The target is a YopX protein domain-containing protein from Bacteroidota.

Target sequence: MKYFKRHWDENRGDQYEIWGKSVWFFETGNNGEVLRQIEVYENGKILKYDNQNLEDEFGGLSDQNLDLSEFENYSIDKDEFENKWK

Starting nanobody, numbered sequentially along the chain: QVQLVESGGGLVQAGGSLRLSCAASGRTSSIKNMAWFRQAPGKEREFVAAVLEDGSTYYADSVKGRFTISRDNAKNTVFLQMNSLKPEDTAVYYCAATSRNNRVTAEFSISYWGQGTQVTVSS

All structures and changes in binding described here were computed, not measured in an experiment.

## Candidate 1: positions 58 and 107

Two binder residues changed: tyrosine 58 to phenylalanine in CDR2, and glutamate 107 to arginine in CDR3. Tyr58 had rested against the target's Gly13 and Asp14, while Glu107 touched Trp8 and sat near the similarly charged Glu70.

Predicted binding was essentially unchanged, so the starting design remained the baseline. Both replacements kept the packing. Arg107 formed a salt bridge with the target's Glu70 but approached its Arg6, perhaps trading one repulsion for another.

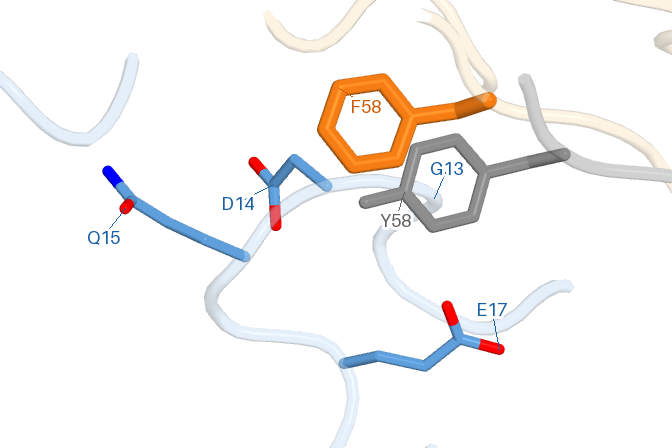
Tyrosine 58 to phenylalanine near Gly13 and Asp14, with the old side chain gray, the new one orange and target residues blue. Dashes in these pictures mark polar contacts in a single prediction; only those that persist from model to model count as bonds in the text.

## Candidate 2: position 108

The swap was phenylalanine 108 to leucine in CDR3. Phe108 had nestled against a largely aromatic target patch of Arg6, Trp8, Trp24, Phe26 and Phe71, its backbone hydrogen-bonded to Ser62.

This candidate scored below the baseline. Leucine reached the target's Leu66 but lost Arg6 and Trp24, suggesting that a smaller, branched side chain covered the patch less well than a ring.

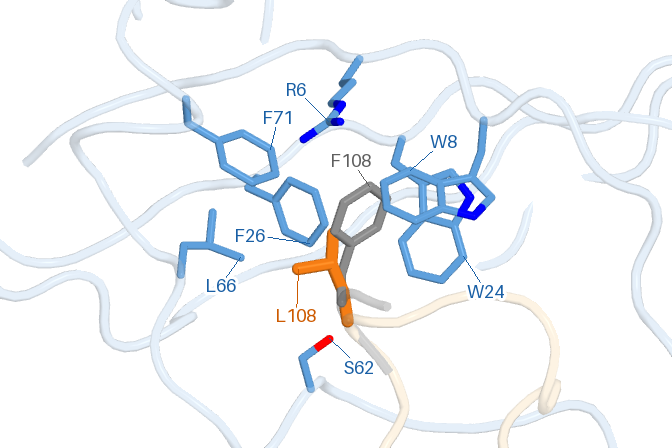
Phenylalanine 108 to leucine, with the target's Arg6, Trp8, Trp24, Phe26 and Phe71.

## Candidate 3: position 99

CDR3 received a swap of serine 99 to arginine. The serine had made a hydrogen bond to the target's Asp63.

Predicted binding improved, and this became the baseline. Arg99 met the same aspartate through a salt bridge, so the gain probably came from pairing that negative charge with a positive one.

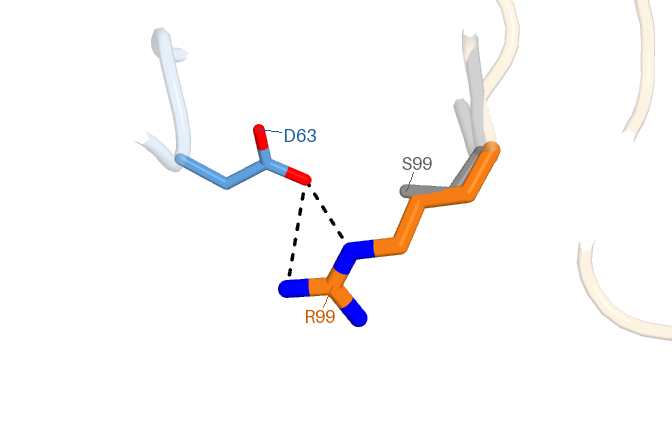
Serine 99 to arginine beside the target's Asp63.

## Candidate 4: positions 101 and 111

This candidate combined asparagine 101 to threonine with serine 111 to alanine, both in CDR3. Asn101 had hydrogen-bonded to the backbone of the target's Asp56. Ser111 had bonded to Asp63 and, through its own backbone, to Gln64.

The pair was predicted to be strongly deleterious. Thr101 only grazed the target's Gly59, and Ala111, lacking a hydroxyl, kept just the backbone bond. Either polar loss could have been responsible.

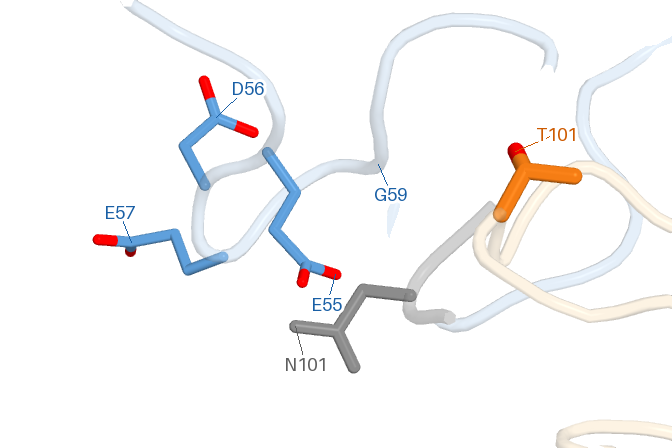
Asparagine 101 to threonine near the target's Asp56 and Gly59.

## Candidate 5: position 109

Next came serine 109 to arginine, at a CDR3 position that had only brushed the target's Trp24.

It scored far below the baseline. Arg109 packed against the target's Trp24 and Ser62 and hydrogen-bonded to Gly60 and Ser62. However, the binder's Phe108 lost Arg6, and its framework residues Glu44 and Phe47 lost Tyr74 and Glu10. Accommodating the long side chain may have shifted the binder.

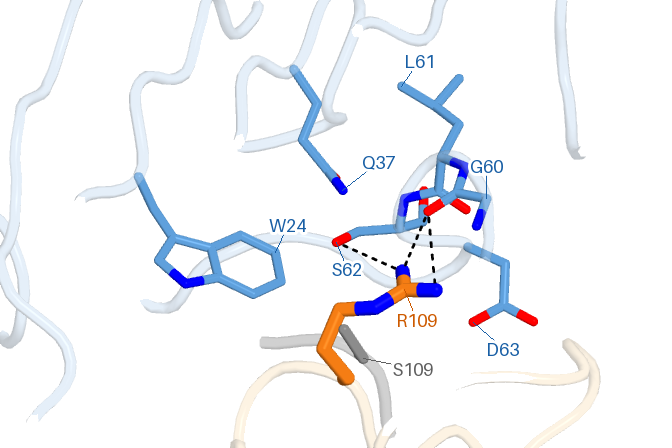
Serine 109 to arginine, with the target's Trp24, Gly60 and Ser62.

## Candidate 6: positions 99 and 103

The swaps were arginine 99 to lysine and arginine 103 to proline, both in CDR3. Arg99 had paired with the target's Asp63. Arg103 had packed against Arg12 and Trp24 while hydrogen-bonding to Ser22, Tyr41 and the Glu10 backbone.

Together they were predicted to be beneficial, and both entered the baseline. Lys99 preserved the salt bridge. Pro103 kept the packing without the hydrogen bonds, while the binder's Asn101 gained bonds to the target's Arg12 and Glu57. Proline may have stiffened the loop favorably, though neither swap was tested alone.

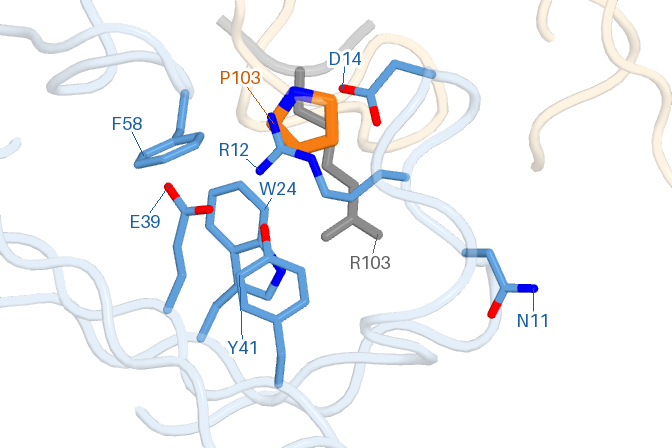
Arginine 103 to proline, with the target's Arg12, Trp24 and Tyr41.

## Candidate 7: positions 52 and 102

Leucine 52 to histidine in CDR2 accompanied asparagine 102 to glutamine in CDR3. Leu52 had touched the target's Asp14. Asn102 had lain against Gly59 and Gly60, hydrogen-bonding to the latter's backbone.

Predicted binding was reduced. His52 added a bond to the target's Gly13 backbone, but the longer Gln102 made only glancing contacts, and the binder's Glu44 lost its salt bridge to Arg6. Those losses plausibly outweighed the gain.

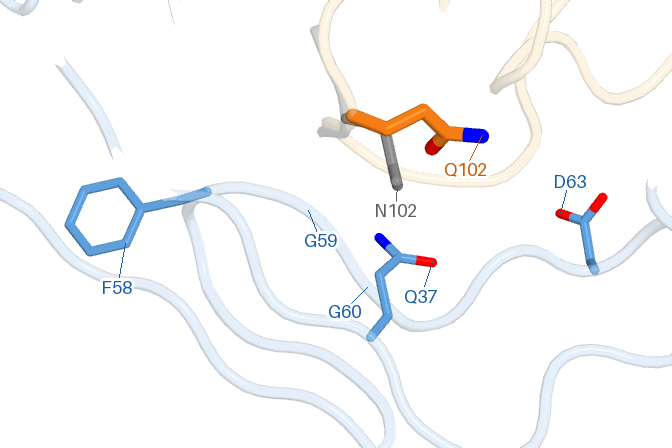
Asparagine 102 to glutamine near the target's Gly59 and Gly60.

## Candidate 8: positions 102 and 110

Here the swaps were asparagine 102 to arginine and isoleucine 110 to valine. In CDR3, Asn102 had bonded to the target's Gly60 backbone, whereas Ile110 had only skimmed Asp63 and Gln64.

The combination was predicted to be neutral and was not carried forward. Arg102 bonded to the backbones of the target's Gly60 and Leu61, and Val110 stayed peripheral. Preserving the Gly60 bond may explain the tolerance.

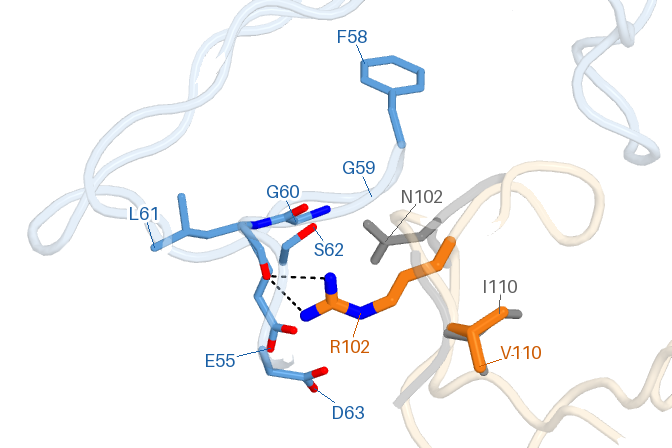
Asparagine 102 to arginine and isoleucine 110 to valine, with the target's Gly60, Leu61 and Asp63.

## Candidate 9: positions 102 and 111

Asparagine 102 to leucine was paired with serine 111 to glycine. The old residues had hydrogen-bonded to the target, Asn102 at Gly60 and Ser111 at Asp63 and Gln64.

The candidate scored below the baseline. Leu102 packed against the target's Gly60 and Asp63 without bonding, and Gly111 offered only a backbone bond to Asp63. Removing polar side chains probably suited this polar stretch poorly.

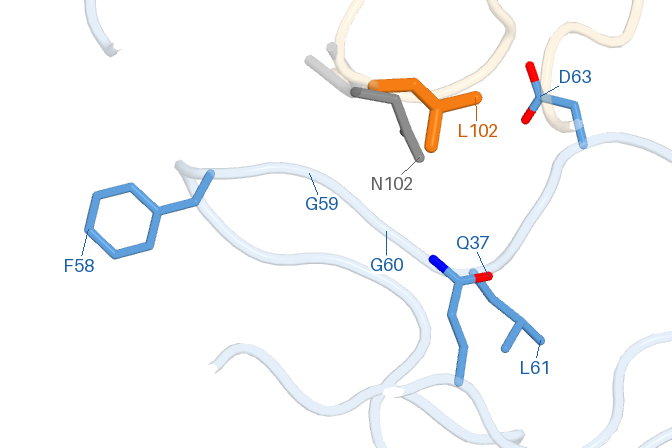
Asparagine 102 to leucine beside the target's Gly60 and Asp63.

## Candidate 10: positions 99 and 108

The binder took lysine 99 to arginine and phenylalanine 108 to alanine. Lys99 had paired with the target's Asp63, and Phe108 had covered the aromatic patch.

Predicted binding was sharply reduced. Arg99 retained the salt bridge, but Ala108 touched only the target's Leu66, and the binder's Thr105 and Ser111 lost backbone bonds. Removing the ring was the likelier cause, as it seemed to anchor the surrounding loop.

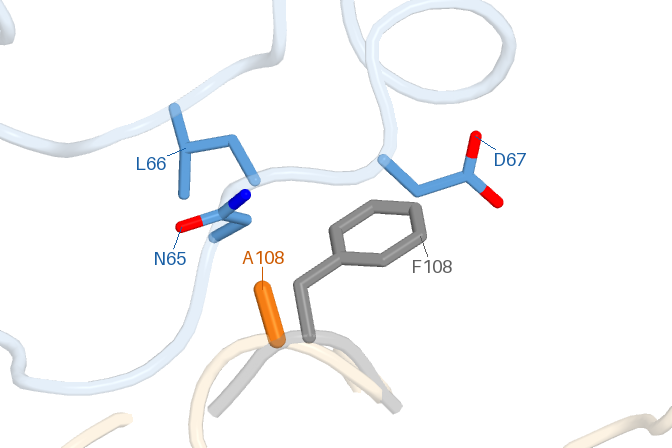
Phenylalanine 108 to alanine near the target's Leu66, with the old binder laid onto the new pose.

## Candidate 11: positions 58 and 111

This candidate carried tyrosine 58 to glycine and serine 111 to asparagine. Tyr58 had lain across the target's Gly13, Asp14 and Glu17, bonding to the Asp14 backbone. Ser111 had bonded to Asp63 and Gln64.

The swaps were predicted to be deleterious. Asn111 reproduced the serine's bonds, while Gly58 had no lasting contact with the target, pointing to the missing ring as the probable cost.

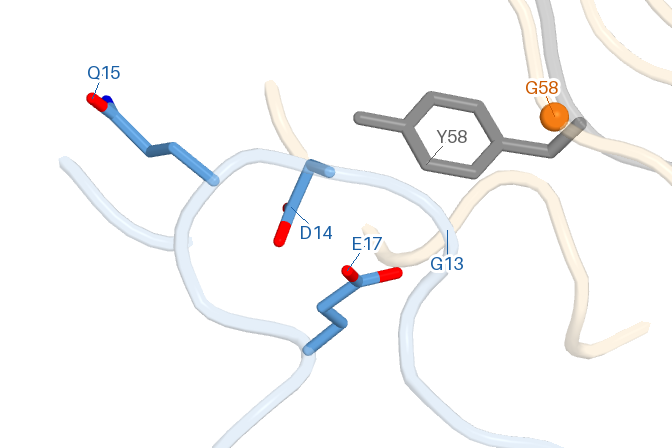
Tyrosine 58 to glycine, with the target's Gly13, Asp14 and Glu17.

## Candidate 12: positions 107 and 108

Neighboring residues changed together: glutamate 107 to aspartate and phenylalanine 108 to isoleucine. Glu107 had touched the target's Trp8 near Glu70, and Phe108 had occupied the aromatic patch.

The result scored well below the baseline. Asp107 lost the target's Trp8 yet remained near the repelling Glu70. Ile108 reached much of the patch but missed Arg6, and the binder's Thr105 lost its backbone bond to Trp8. A looser fit around that tryptophan may have been the problem.

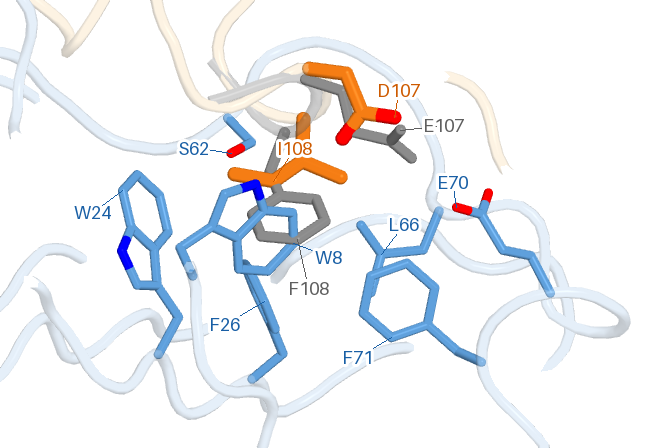
Phenylalanine 108 to isoleucine and glutamate 107 to aspartate, with the target's Trp8, Trp24 and Glu70.

## Candidate 13: positions 109 and 111

The swaps were serine 109 to aspartate and serine 111 to alanine. Ser109 had lightly touched the target's Trp24, while Ser111 had bonded to Asp63 and Gln64.

Predicted binding was greatly reduced. Asp109 bonded to the target's Ser62, but Ala111 lost its hydrogen bonds and the binder's Glu44 and Phe47 lost contacts. Added negative charge near an acidic surface, the missing hydroxyl at 111, or both could account for this.

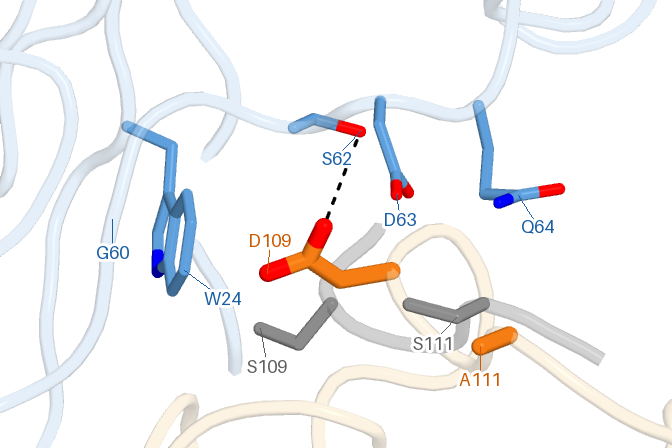
Serine 109 to aspartate and serine 111 to alanine, with the target's Ser62, Asp63 and Gln64.

## Candidate 14: positions 107 and 108

Glutamate 107 to proline came with phenylalanine 108 to tryptophan. Glu107 had rested on the target's Trp8 close to Glu70, and Phe108 had spanned the patch from Arg6 to Phe71.

This candidate scored above the baseline and replaced it. Pro107 kept the target's Trp8 without the charge repulsion, while Trp108 retained the phenylalanine's partners and added Leu66. Fuller coverage and relief of repulsion could both have helped.

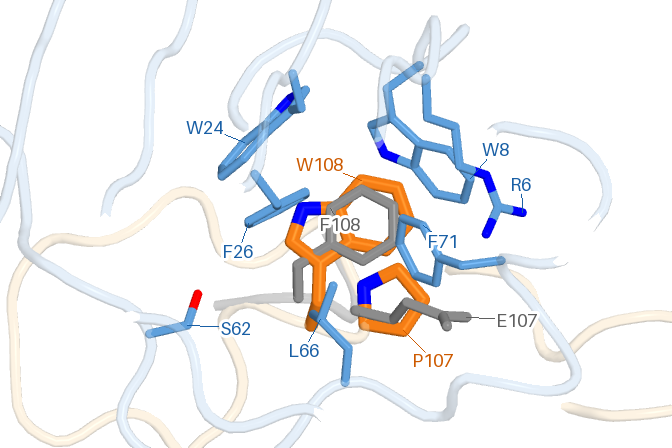
Phenylalanine 108 to tryptophan and glutamate 107 to proline, with the target's Trp8, Trp24, Phe26 and Leu66.

## Candidate 15: position 103

The single swap was proline 103 to tryptophan. Pro103 had sat against the target's Arg12 and Trp24.

It was predicted to be strongly deleterious. Trp103 added packing with the target's Trp8 and Asn11 and a bond to Tyr41, but the binder's Asn101 lost Arg12, Glu57 and Phe58. The bulky ring, or the loss of proline's rigidity, probably disturbed the loop.

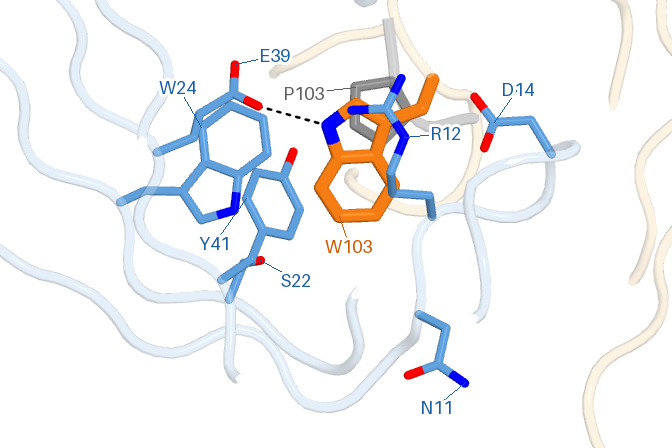
Proline 103 to tryptophan, with the target's Asn11, Arg12, Trp24 and Tyr41.

## Candidate 16: positions 101 and 107

Asparagine 101 to valine was combined with proline 107 to phenylalanine. Asn101 had bonded to the target's Arg12 and Glu57 and touched Phe58, and Pro107 had rested on Trp8.

The candidate scored far below the baseline. Its position on the target could not be predicted reliably, so contacts could not explain the result.

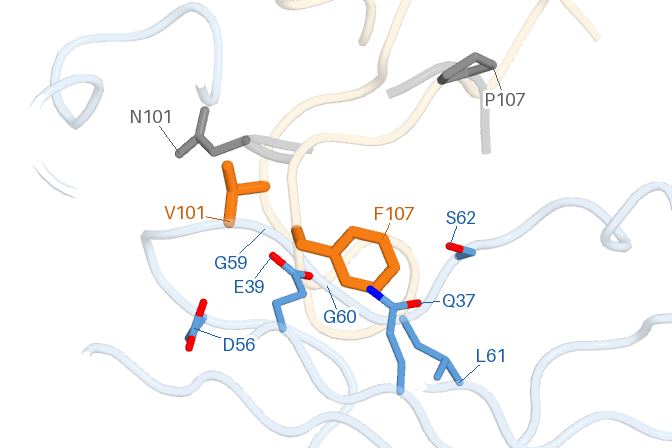
Asparagine 101 to valine and proline 107 to phenylalanine, laid onto the earlier design's pose, with the target's Asp56, Gly59 and Ser62.

## Candidate 17: positions 58 and 99

The binder received tyrosine 58 to isoleucine and lysine 99 to serine. Tyr58 had covered the target's Gly13, Asp14 and Glu17 and bonded to the Gln15 backbone, while Lys99 had paired with Asp63.

Predicted binding was markedly reduced. Ile58 touched only the target's Gly13, and Ser99 replaced the salt bridge with a hydrogen bond. Both probably cost something, consistent with earlier swaps at these positions.

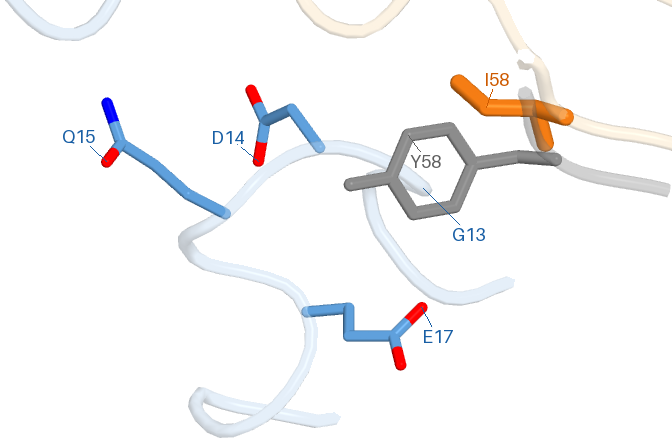
Tyrosine 58 to isoleucine, with the target's Gly13, Asp14, Gln15 and Glu17.

## Candidate 18: positions 99 and 105

Lysine 99 to arginine accompanied threonine 105 to glutamine in CDR3. Lys99 had paired with the target's Asp63. Thr105 had packed against Glu10 and Arg12, bonding to the Asn11 and Arg12 backbones and, through its own backbone, to Trp8.

The pair was predicted to be deleterious. Arg99 kept the salt bridge. Gln105 bonded to the target's Asn11 but lost the bonds to Trp8 and Arg12, suggesting that the shorter threonine fitted this loop better.

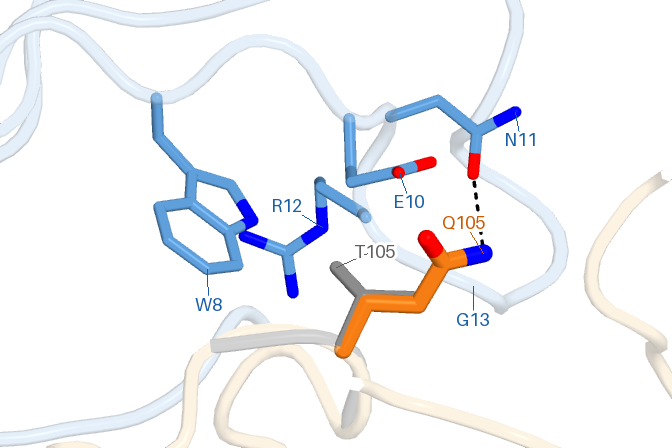
Threonine 105 to glutamine, with the target's Trp8, Glu10, Asn11 and Arg12.

## The best design and what this target wants

Candidate 14 was the best design, scoring far above the start with a confidently predicted interface. It carried serine 99 to lysine, arginine 103 to proline, glutamate 107 to proline and phenylalanine 108 to tryptophan.

Final sequence: QVQLVESGGGLVQAGGSLRLSCAASGRTSSIKNMAWFRQAPGKEREFVAAVLEDGSTYYADSVKGRFTISRDNAKNTVFLQMNSLKPEDTAVYYCAATKRNNPVTAPWSISYWGQGTQVTVSS

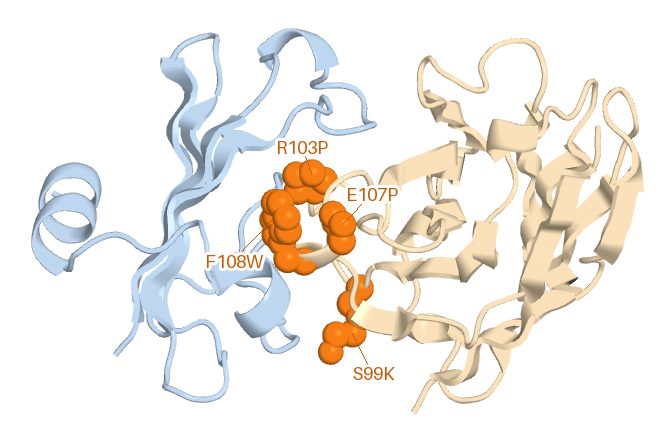
The final complex, with the target pale blue, the binder pale orange and the side chains that differ from the start as orange spheres.

The predictions favored an interface carried mainly by CDR3. Binder position 108 called for a large aromatic side chain against the target's Trp8, Trp24, Phe26 and Phe71, and position 99 for a positive charge facing Asp63. The best design had prolines at binder positions 103 and 107, although each arrived alongside another swap.

Around these, the predictions favored keeping the binder's Asn101 and Thr105, hydrogen-bonding side chains at 102 and 111, a small serine at 109, and an aromatic ring at 58 in CDR2. They argued against aliphatic replacements at 108, tryptophan at 103 and charged residues at 109. Extra contacts at one position were a poor bargain when the rest of the binder lost its own.